Biochemist: The target is a putative GAF sensor protein from Trichlorobacter: MPQKENDNIAHDKLKAMMEMAALVNSSHERSVIMDHAVKSVCRLTGAEAGSLLLLDEFTGHLDFEVVTGGREELLPFFRVPKGQGIAGWVAQNDLPIIVQDVQSDERFFKFTDQELGFTTRDMIAVPLRVNGTVIGVLQAINKNSGSFNHDDLKLAMAFANQIASIINKTDKEQPHCSTSSA

The starting binder is: MDEILKELKELGKDPDYRELALNVLFNIMIKMYDKDADEKTIKALGSIMLEIIDENFDDEFEEYARRN

Computed backbone of the complex, before any changes:
Amino acid sequence: MPQKENDNIAHDKLKAMMEMAALVNSSHERSVIMDHAVKSVCRLTGAEAGSLLLLDEFTGHLDFEVVTGGREELLPFFRVPKGQGIAGWVAQNDLPIIVQDVQSDERFFKFTDQELGFTTRDMIAVPLRVNGTVIGVLQAINKNSGSFNHDDLKLAMAFANQIASIINKTDKEQPHCSTSSA
Amino acid sequence: MDEILKELKELGKDPDYRELALNVLFNIMIKMYDKDADEKTIKALGSIMLEIIDENFDDEFEEYARRN
């Protein structure tokens, strides 16, 4: 009986944590959760700006789903062409990366910076995966102090996994419409 | 909150519950963003998340290191 009582207490705490997690998710639209997730990873990593891009599986282009840091004009007007840029490389290779100097990196797609007058210096870019398939890329851009490090990469990867899980859950609820909330 | 974070840290030490702990931390962080949580709170949440992550990091990082 003592072990059964201890198991009940641990079970109750776990249940409360799971209920808290479910409640937070149910109180927000998917787009809001993704917006807050990108902003949160920027705060944790010390990045000036962040982006979430989703892969159009039919064209291979990356579409901006979330943009922060004063670059919100990207959302309505720009796609990253298939295989282009650091984001395209991450999507193709399914590998996270820290790029300490994007201006010297041959993969960097300079077009969007030029159109906005924004200067990208460095970034983290990580894939979003569902069932082993890349569905998007999360970016943290321009470290405010110092350089992006290993811990920043870990945090970005953890956030990318959580965002991918949300997308997978909502796509299962509405398999014909990936942009509608349930 | 401090008691919940302590429990999440303990839960995250068990590989069977690591993903659950990370999910709960993620959702707390999303909620705290709505509440305009200060930098100290955000950093504390991030620190706990990093402690939990370290047990599974080697697979992803070793692939990155081999390529870069």
């Amino acid at each position: 009986m003592p072990q059964k009582e201890n198991d009940n207490i641990a079970h109750d705490k776990l249940k409360a944590m799971m209920e808290m997690a479910a409640l937070v998710n149910s109180s927000h639209e998917r787009s809001v959760i993704m917006d807050h997730a990108v902003k949160s990873v920027c705060r944790l990593t010390g990045a000036e700006a962040g982006s979430l891009l989703l892969l159009d599986e039919f064209t291979g282009h990356l579409d901006f789903e979330v943009v922060t840091g004063g670059r919100e004009e990207l959302l309505p007007f720009f796609r990253v062409p298939k295989g282009q840029g650091i984001a395209g490389w991450v999507a193709q290779n399914d590998l996270p990366i820290i790029v300490q100097d994007v201006q010297s990196d041959e993969r960097f797609f300079k077009f969007t910076d030029q159109e906005l007058g924004f200067t990208t210096r460095d970034m983290i870019a990580v894939p979003l995966r569902v069932n082993g398939t890349v569905i998007g890329v999360l970016q943290a851009i321009n470290k405010n102090s110092g350089s992006f490090n290993h811990d920043d990469l870990k945090l970005a990867m953890a956030f990318a996994n959580q965002i991918a899980s949300i997308i997978n859950k909502t796509d299962k609820e509405q398999p014909h419409c990936s942009t509608s909330s349930a | 909150m401090d008691e919940i974070l302590k429990e999440l840290k303990e839960l995250g030490k068990d590989p069977d519950y690591r993903e659950l702990a990370l999910n709960v931390l993620f959702n707390i962080m999303i909620k705290m963003y709505d509440k305009d949580a200060d930098e100290k709170t955000i950093k504390a949440l991030g620190s706990i998340m990093l402690e939990i992550i370290d047990e599974n990091f080697d697979d992803e990082f070793e692939e990155y290191a081999r390529r870069n």

Structural biologist: All structures and effects here are computed predictions, not measurements.

Biochemist: What does L50->F do in the binder's third helix?

Structural biologist: Predicted affinity falls sharply. L50 rests against target D151, K154 and L155, whereas the variant cannot be placed reliably. The ring may be too bulky there. The starting design remains our template.

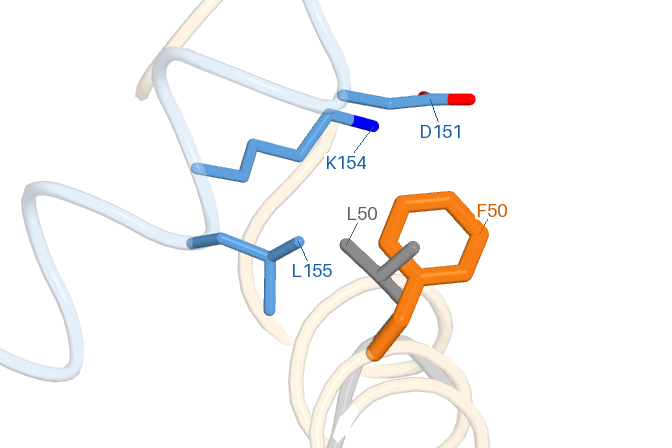
L50->F beside target D151, K154 and L155, with the old side chain gray, the new one orange and target residues blue. These views use one predicted model apiece and draw its polar contacts as dashes; the description keeps to bonds found in a majority of the models.

Biochemist: And Y33->E, in the second helix?

Structural biologist: It is predicted to bind better. Glutamate keeps tyrosine's contacts with target H36 and K39, adding a hydrogen bond to S40 and a salt bridge to R43. The backbone of binder D38 also bonds to R43. An acid appears to suit this basic, polar patch, and this becomes the template.

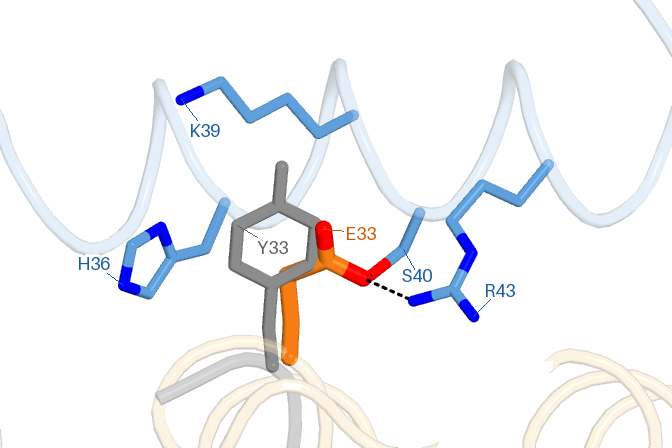
Y33->E with target H36, K39, S40 and R43.

Biochemist: What about E33->F/E39->D/I42->L/I53->S?

Structural biologist: Computed binding goes down a long way. F33 cannot make the polar bonds to target S40 and R43, although D39 keeps its own salt bridge. In the third helix, L42 loses target L44, and the small S53 loses K154. Any of these could contribute.

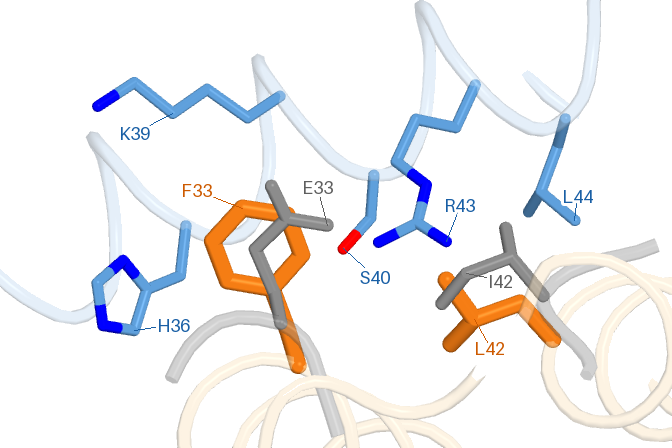
E33->F/I42->L among target H36, K39, S40, R43 and L44.

Biochemist: How does L11->F/L20->D/I53->L/F61->V fare?

Structural biologist: Predicted affinity rises. Three positions without stable contacts in the template now engage the target: F11 in the first helix meets A10 and L14, D20 in the second meets L14 and M18, and V61 in the third meets L153 and K154. L53 keeps target K154 and adds A158, while binder E7 gains a salt bridge to K13. Broader packing may explain the gain, though no single mutation can be credited. All four join E33 in the template.

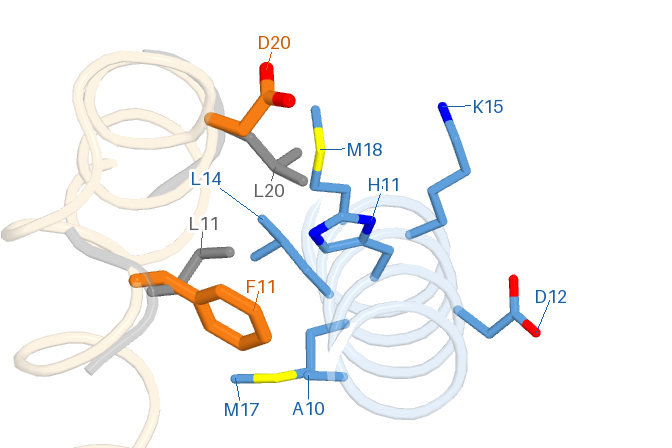
L11->F/L20->D near target A10, L14 and M18.

Biochemist: What happens with N68->Q, at the binder's C-terminus?

Structural biologist: Predicted binding is about the same. Asparagine lies against target I97 and glutamine only grazes it, so this contact seems to matter little. The template keeps N68.

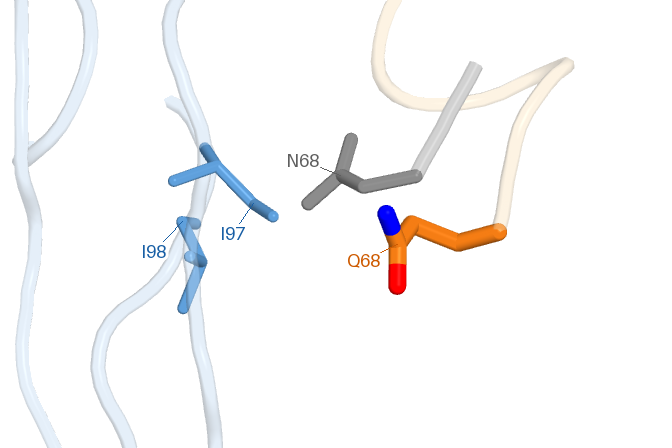
N68->Q near target I97 and I98, with the old binder laid onto the new pose.

Biochemist: And L8->I/I30->F/E33->W/R67->M?

Structural biologist: This step is expected to hurt badly. W33 gives up the polar bonds to target S40 and R43. F30 trades target N25 and A37 for V24 and H28, and binder D34 loses its hydrogen bond to H28. I8 still touches target M17 and M67 settles against L95, so I suspect the larger rings in the second helix.

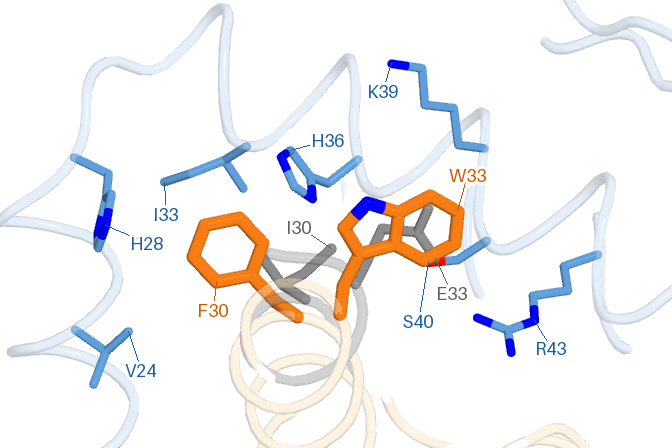
I30->F/E33->W with target V24, H28, H36, S40 and R43.

Biochemist: What comes of E19->F/F26->I/K31->R/Y64->K?

Structural biologist: It is predicted to bind far worse. F26 spans target A37, F159, Q162 and I166; isoleucine picks up A158 but loses A37 and I166. K64 loses tyrosine's contacts with target L95 and P96, and F19 finds no lasting partner. R31 does add a hydrogen bond to target H28. Poorer filling around position 26 is plausible, but not isolated.

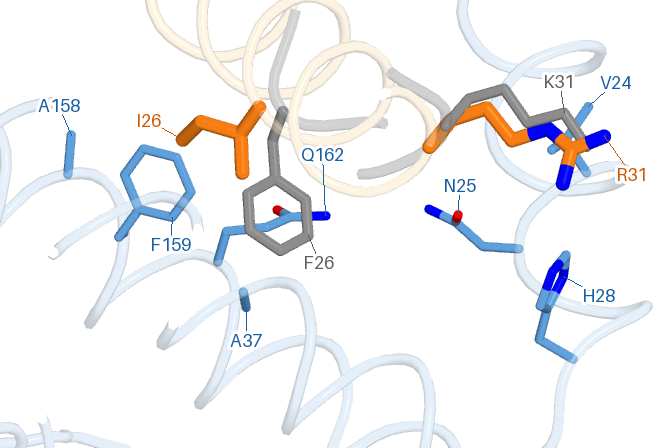
F26->I/K31->R near target V24, H28, A37, F159 and Q162.

Biochemist: What about I42->F, in the third helix?

Structural biologist: The predicted effect is neutral. The ring preserves contact with target R43 and L44 and also reaches S40, suggesting room for a larger hydrophobic group. The template retains I42.

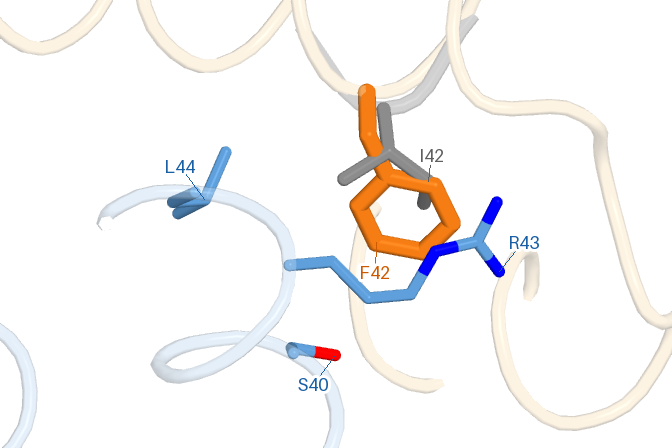
I42->F beside target S40, R43 and L44.

Biochemist: And D34->S, in the second helix?

Structural biologist: Computed binding hardly changes. Aspartate hydrogen-bonds to target H28 and H36, while serine merely touches H36. Those bonds may be dispensable, or a new one from binder K31 to the backbone of target V24 may compensate. D34 stays.

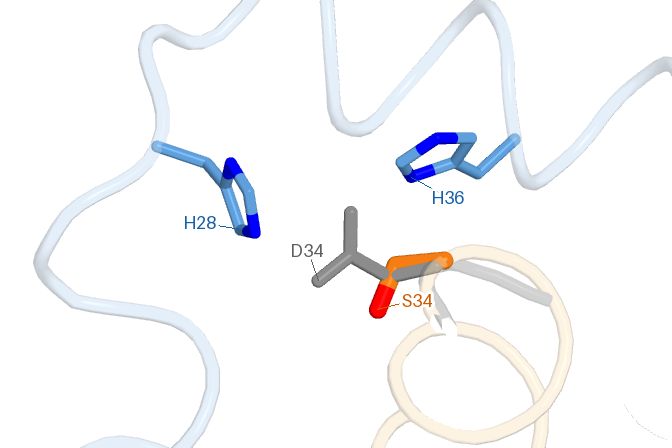
D34->S with target H28 and H36.

Biochemist: How about L8->F/F26->M/I30->N/A37->P?

Structural biologist: Predicted affinity falls steeply. Like isoleucine, M26 loses target A37 and I166. N30 forms hydrogen bonds with target H36, S40 and Q162 but lets go of N25 and I33. In the loop, P37 touches target R43 without the former backbone bond, while F8 adds target L14. Burying a polar group means stripping away its water, so the new bonds may not repay the lost hydrophobic packing.

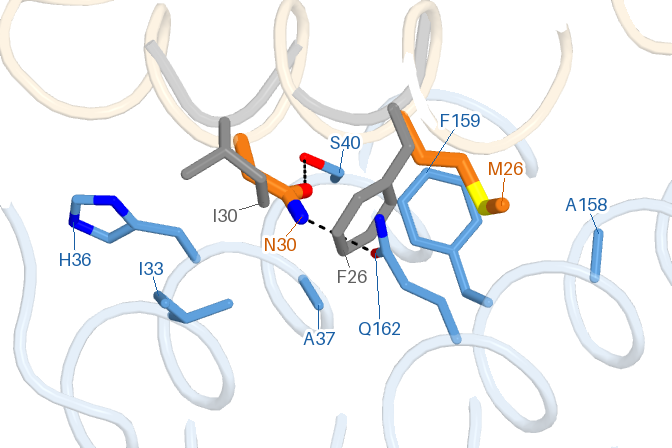
I30->N/F26->M among target I33, H36, S40, F159 and Q162.

Biochemist: What does N23->H/M29->I/G46->W/D54->V do?

Structural biologist: The predicted effect is strongly negative. H23 bonds to target K169 instead of Q162, I29 loses target L44 and F159, and V54 cannot form the salt bridge to K154. W46 now occupies space against target S40, L44 and F159. The binder shifts, perhaps pushed by tryptophan where glycine needed almost no room, and its first helix loses contacts with target A10 and K13.

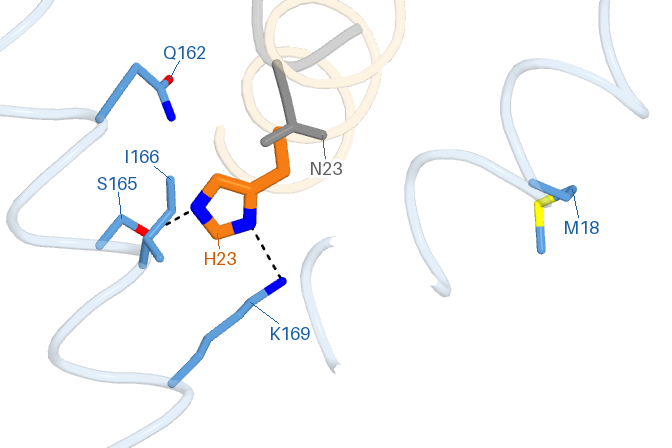
N23->H near target M18, Q162 and K169.

Biochemist: And N27->Q/K31->S/E33->Y/V61->F?

Structural biologist: This step is expected to hurt. Returning to Y33 removes the bonds to target S40 and R43, a likely cause given the earlier single mutation. S31 also only brushes target V24, where lysine rested. Q27 preserves the contacts with target A21 and N25, and F61 exchanges target K154 for M157.

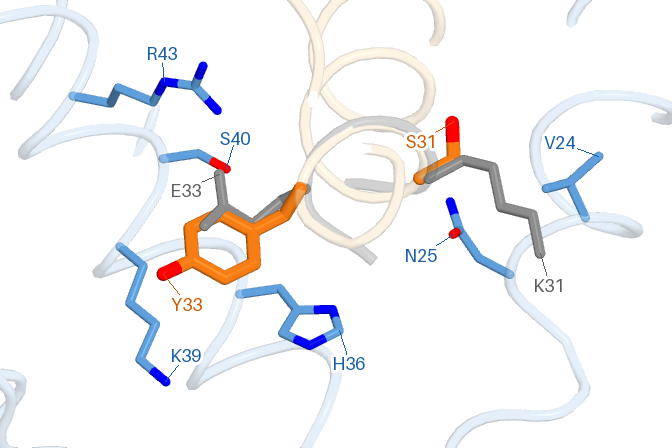
E33->Y/K31->S with target V24, H36, S40 and R43.

Biochemist: What about E62->T, in the third helix?

Structural biologist: Predicted affinity holds roughly steady. Glutamate only skims target H150 and threonine has no consistent partner, as fits a peripheral position. The template is unchanged.

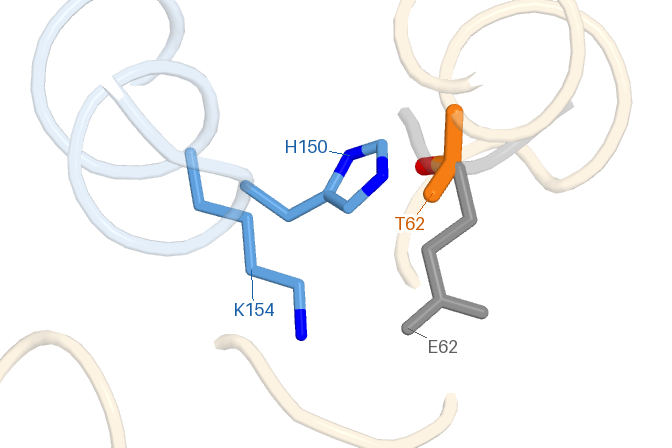
E62->T near target H150 and K154.

Biochemist: And D38->P, in the loop before that helix?

Structural biologist: It is predicted to bind about equally well. The backbone hydrogen bond to target R43 disappears, but binder E33, A37 and E39 still hold that arginine, which may be enough. The template keeps D38.

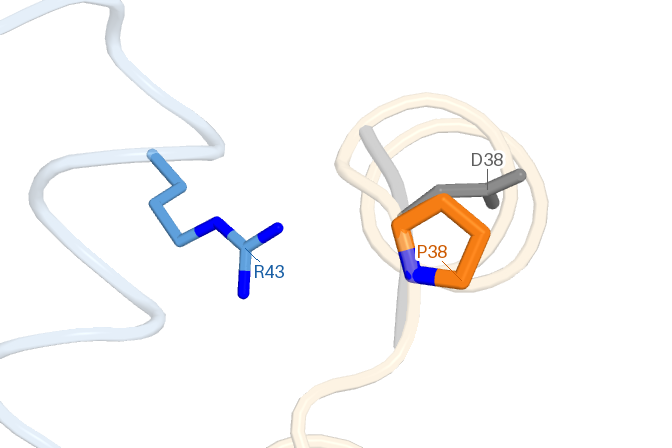
D38->P beside target R43.

Biochemist: How does D34->H fare?

Structural biologist: Computed binding stays about level. Histidine touches target H28 and H36 but hydrogen-bonds only to H36. Together with serine, it suggests that this position needs no negative charge. It is not carried forward.

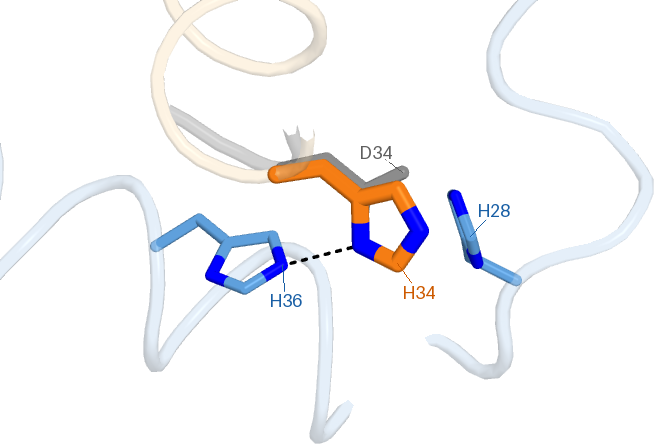
D34->H with target H28 and H36.

Biochemist: What happens with Y64->R, late in the third helix?

Structural biologist: It is expected to make little difference. Tyrosine's packing against target L95 and P96 is lost, and arginine sits near the similarly charged target R129. Both look unfavorable, so the contacts don't explain the result. Y64 stays.

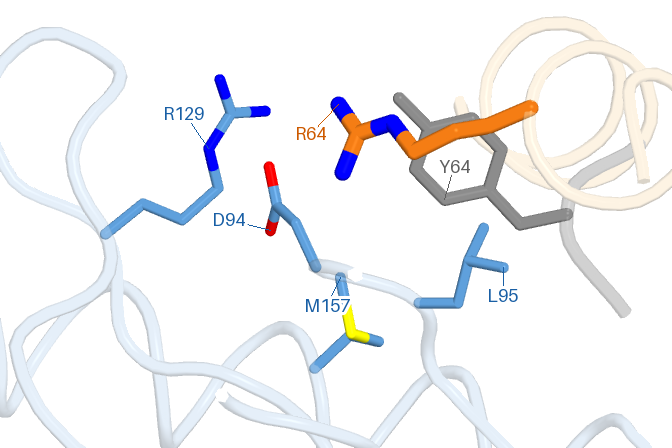
Y64->R near target L95 and R129, with the old binder laid onto the new pose.

Biochemist: And D20->E/E33->D/D34->Y/L50->F?

Structural biologist: Computed binding goes down drastically. In the template, D20 meets target L14 and M18, E33 and D34 engage the patch around H36, and L50 lies against L155. The variant has no dependable placement to compare. L50->F is a suspect because it did the same alone, though the other mutations may contribute.

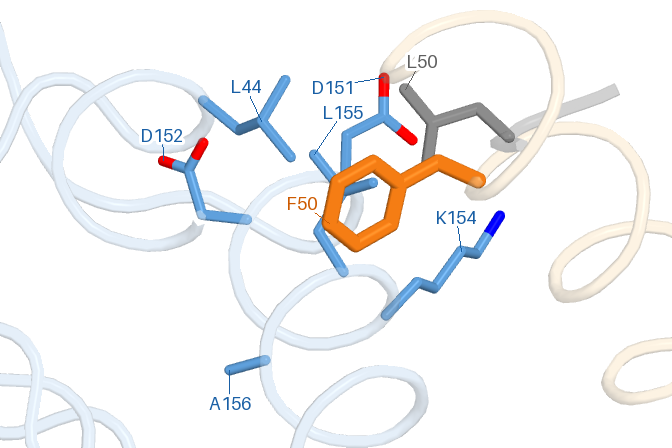
L50->F near target D151, K154 and L155, with the variant laid onto the earlier design's pose.

Biochemist: What does I42->E do?

Structural biologist: It is predicted to bind worse. Glutamate still touches target R43 and L44 and even adds a salt bridge to R43, but binder N27 and I30 lose their contacts with target N25. Since phenylalanine is tolerated here, a charge may be costly beside the hydrophobic L44, especially with binder E33 and E39 already paired to R43.

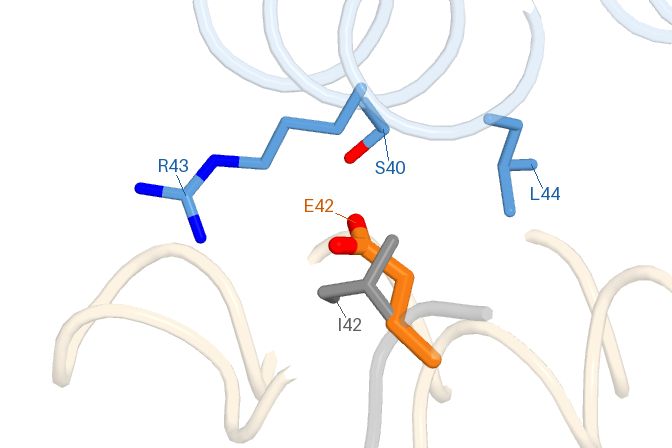
I42->E beside target S40, R43 and L44.

Biochemist: Which design comes out best overall?

Structural biologist: The template carrying L11->F/L20->D/Y33->E/I53->L/F61->V, which has a confidently modelled interface and is predicted to bind better than the start: MDEILKELKEFGKDPDYREDALNVLFNIMIKMEDKDADEKTIKALGSIMLEILDENFDDEVEEYARRN

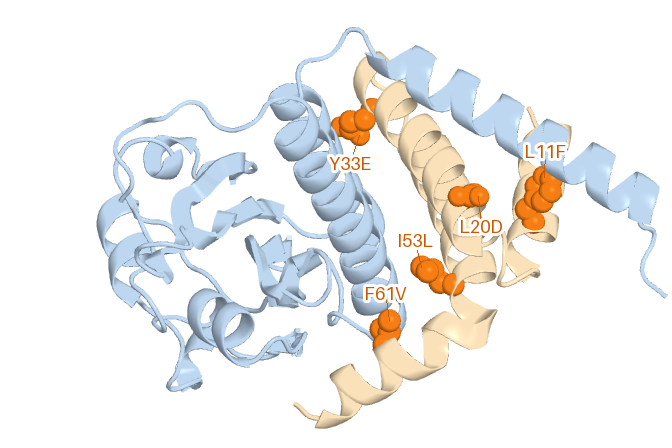
The whole final complex, with the target pale blue, the binder pale orange and side chains that differ from the start as orange spheres.

Biochemist: So what does this target want from a binder?

Structural biologist: The predictions favor a hydrophobic center with well-placed polar partners around it. The clearest preference is glutamate at binder position 33, facing target S40 and R43. They also favor leucine over phenylalanine at 50, against target L155, and a hydrophobic side chain at 42, beside L44.

Evidence from combined mutations is less direct. It supports keeping F26, M29 and I30 against the target surface formed by I33, A37, L44 and F159, with N23 bonded to target Q162, D54 paired with K154 and little bulk at 46. Binder F11, D20, L53 and V61 are favored as a set, extending contact around target L14 and K154.

Binder positions 34, 38, 62, 64 and 68 tolerate the single mutations tried. The predictions argue against aromatic rings at 33 or 50, an acid at 42, and giving up central packing for extra hydrogen bonds.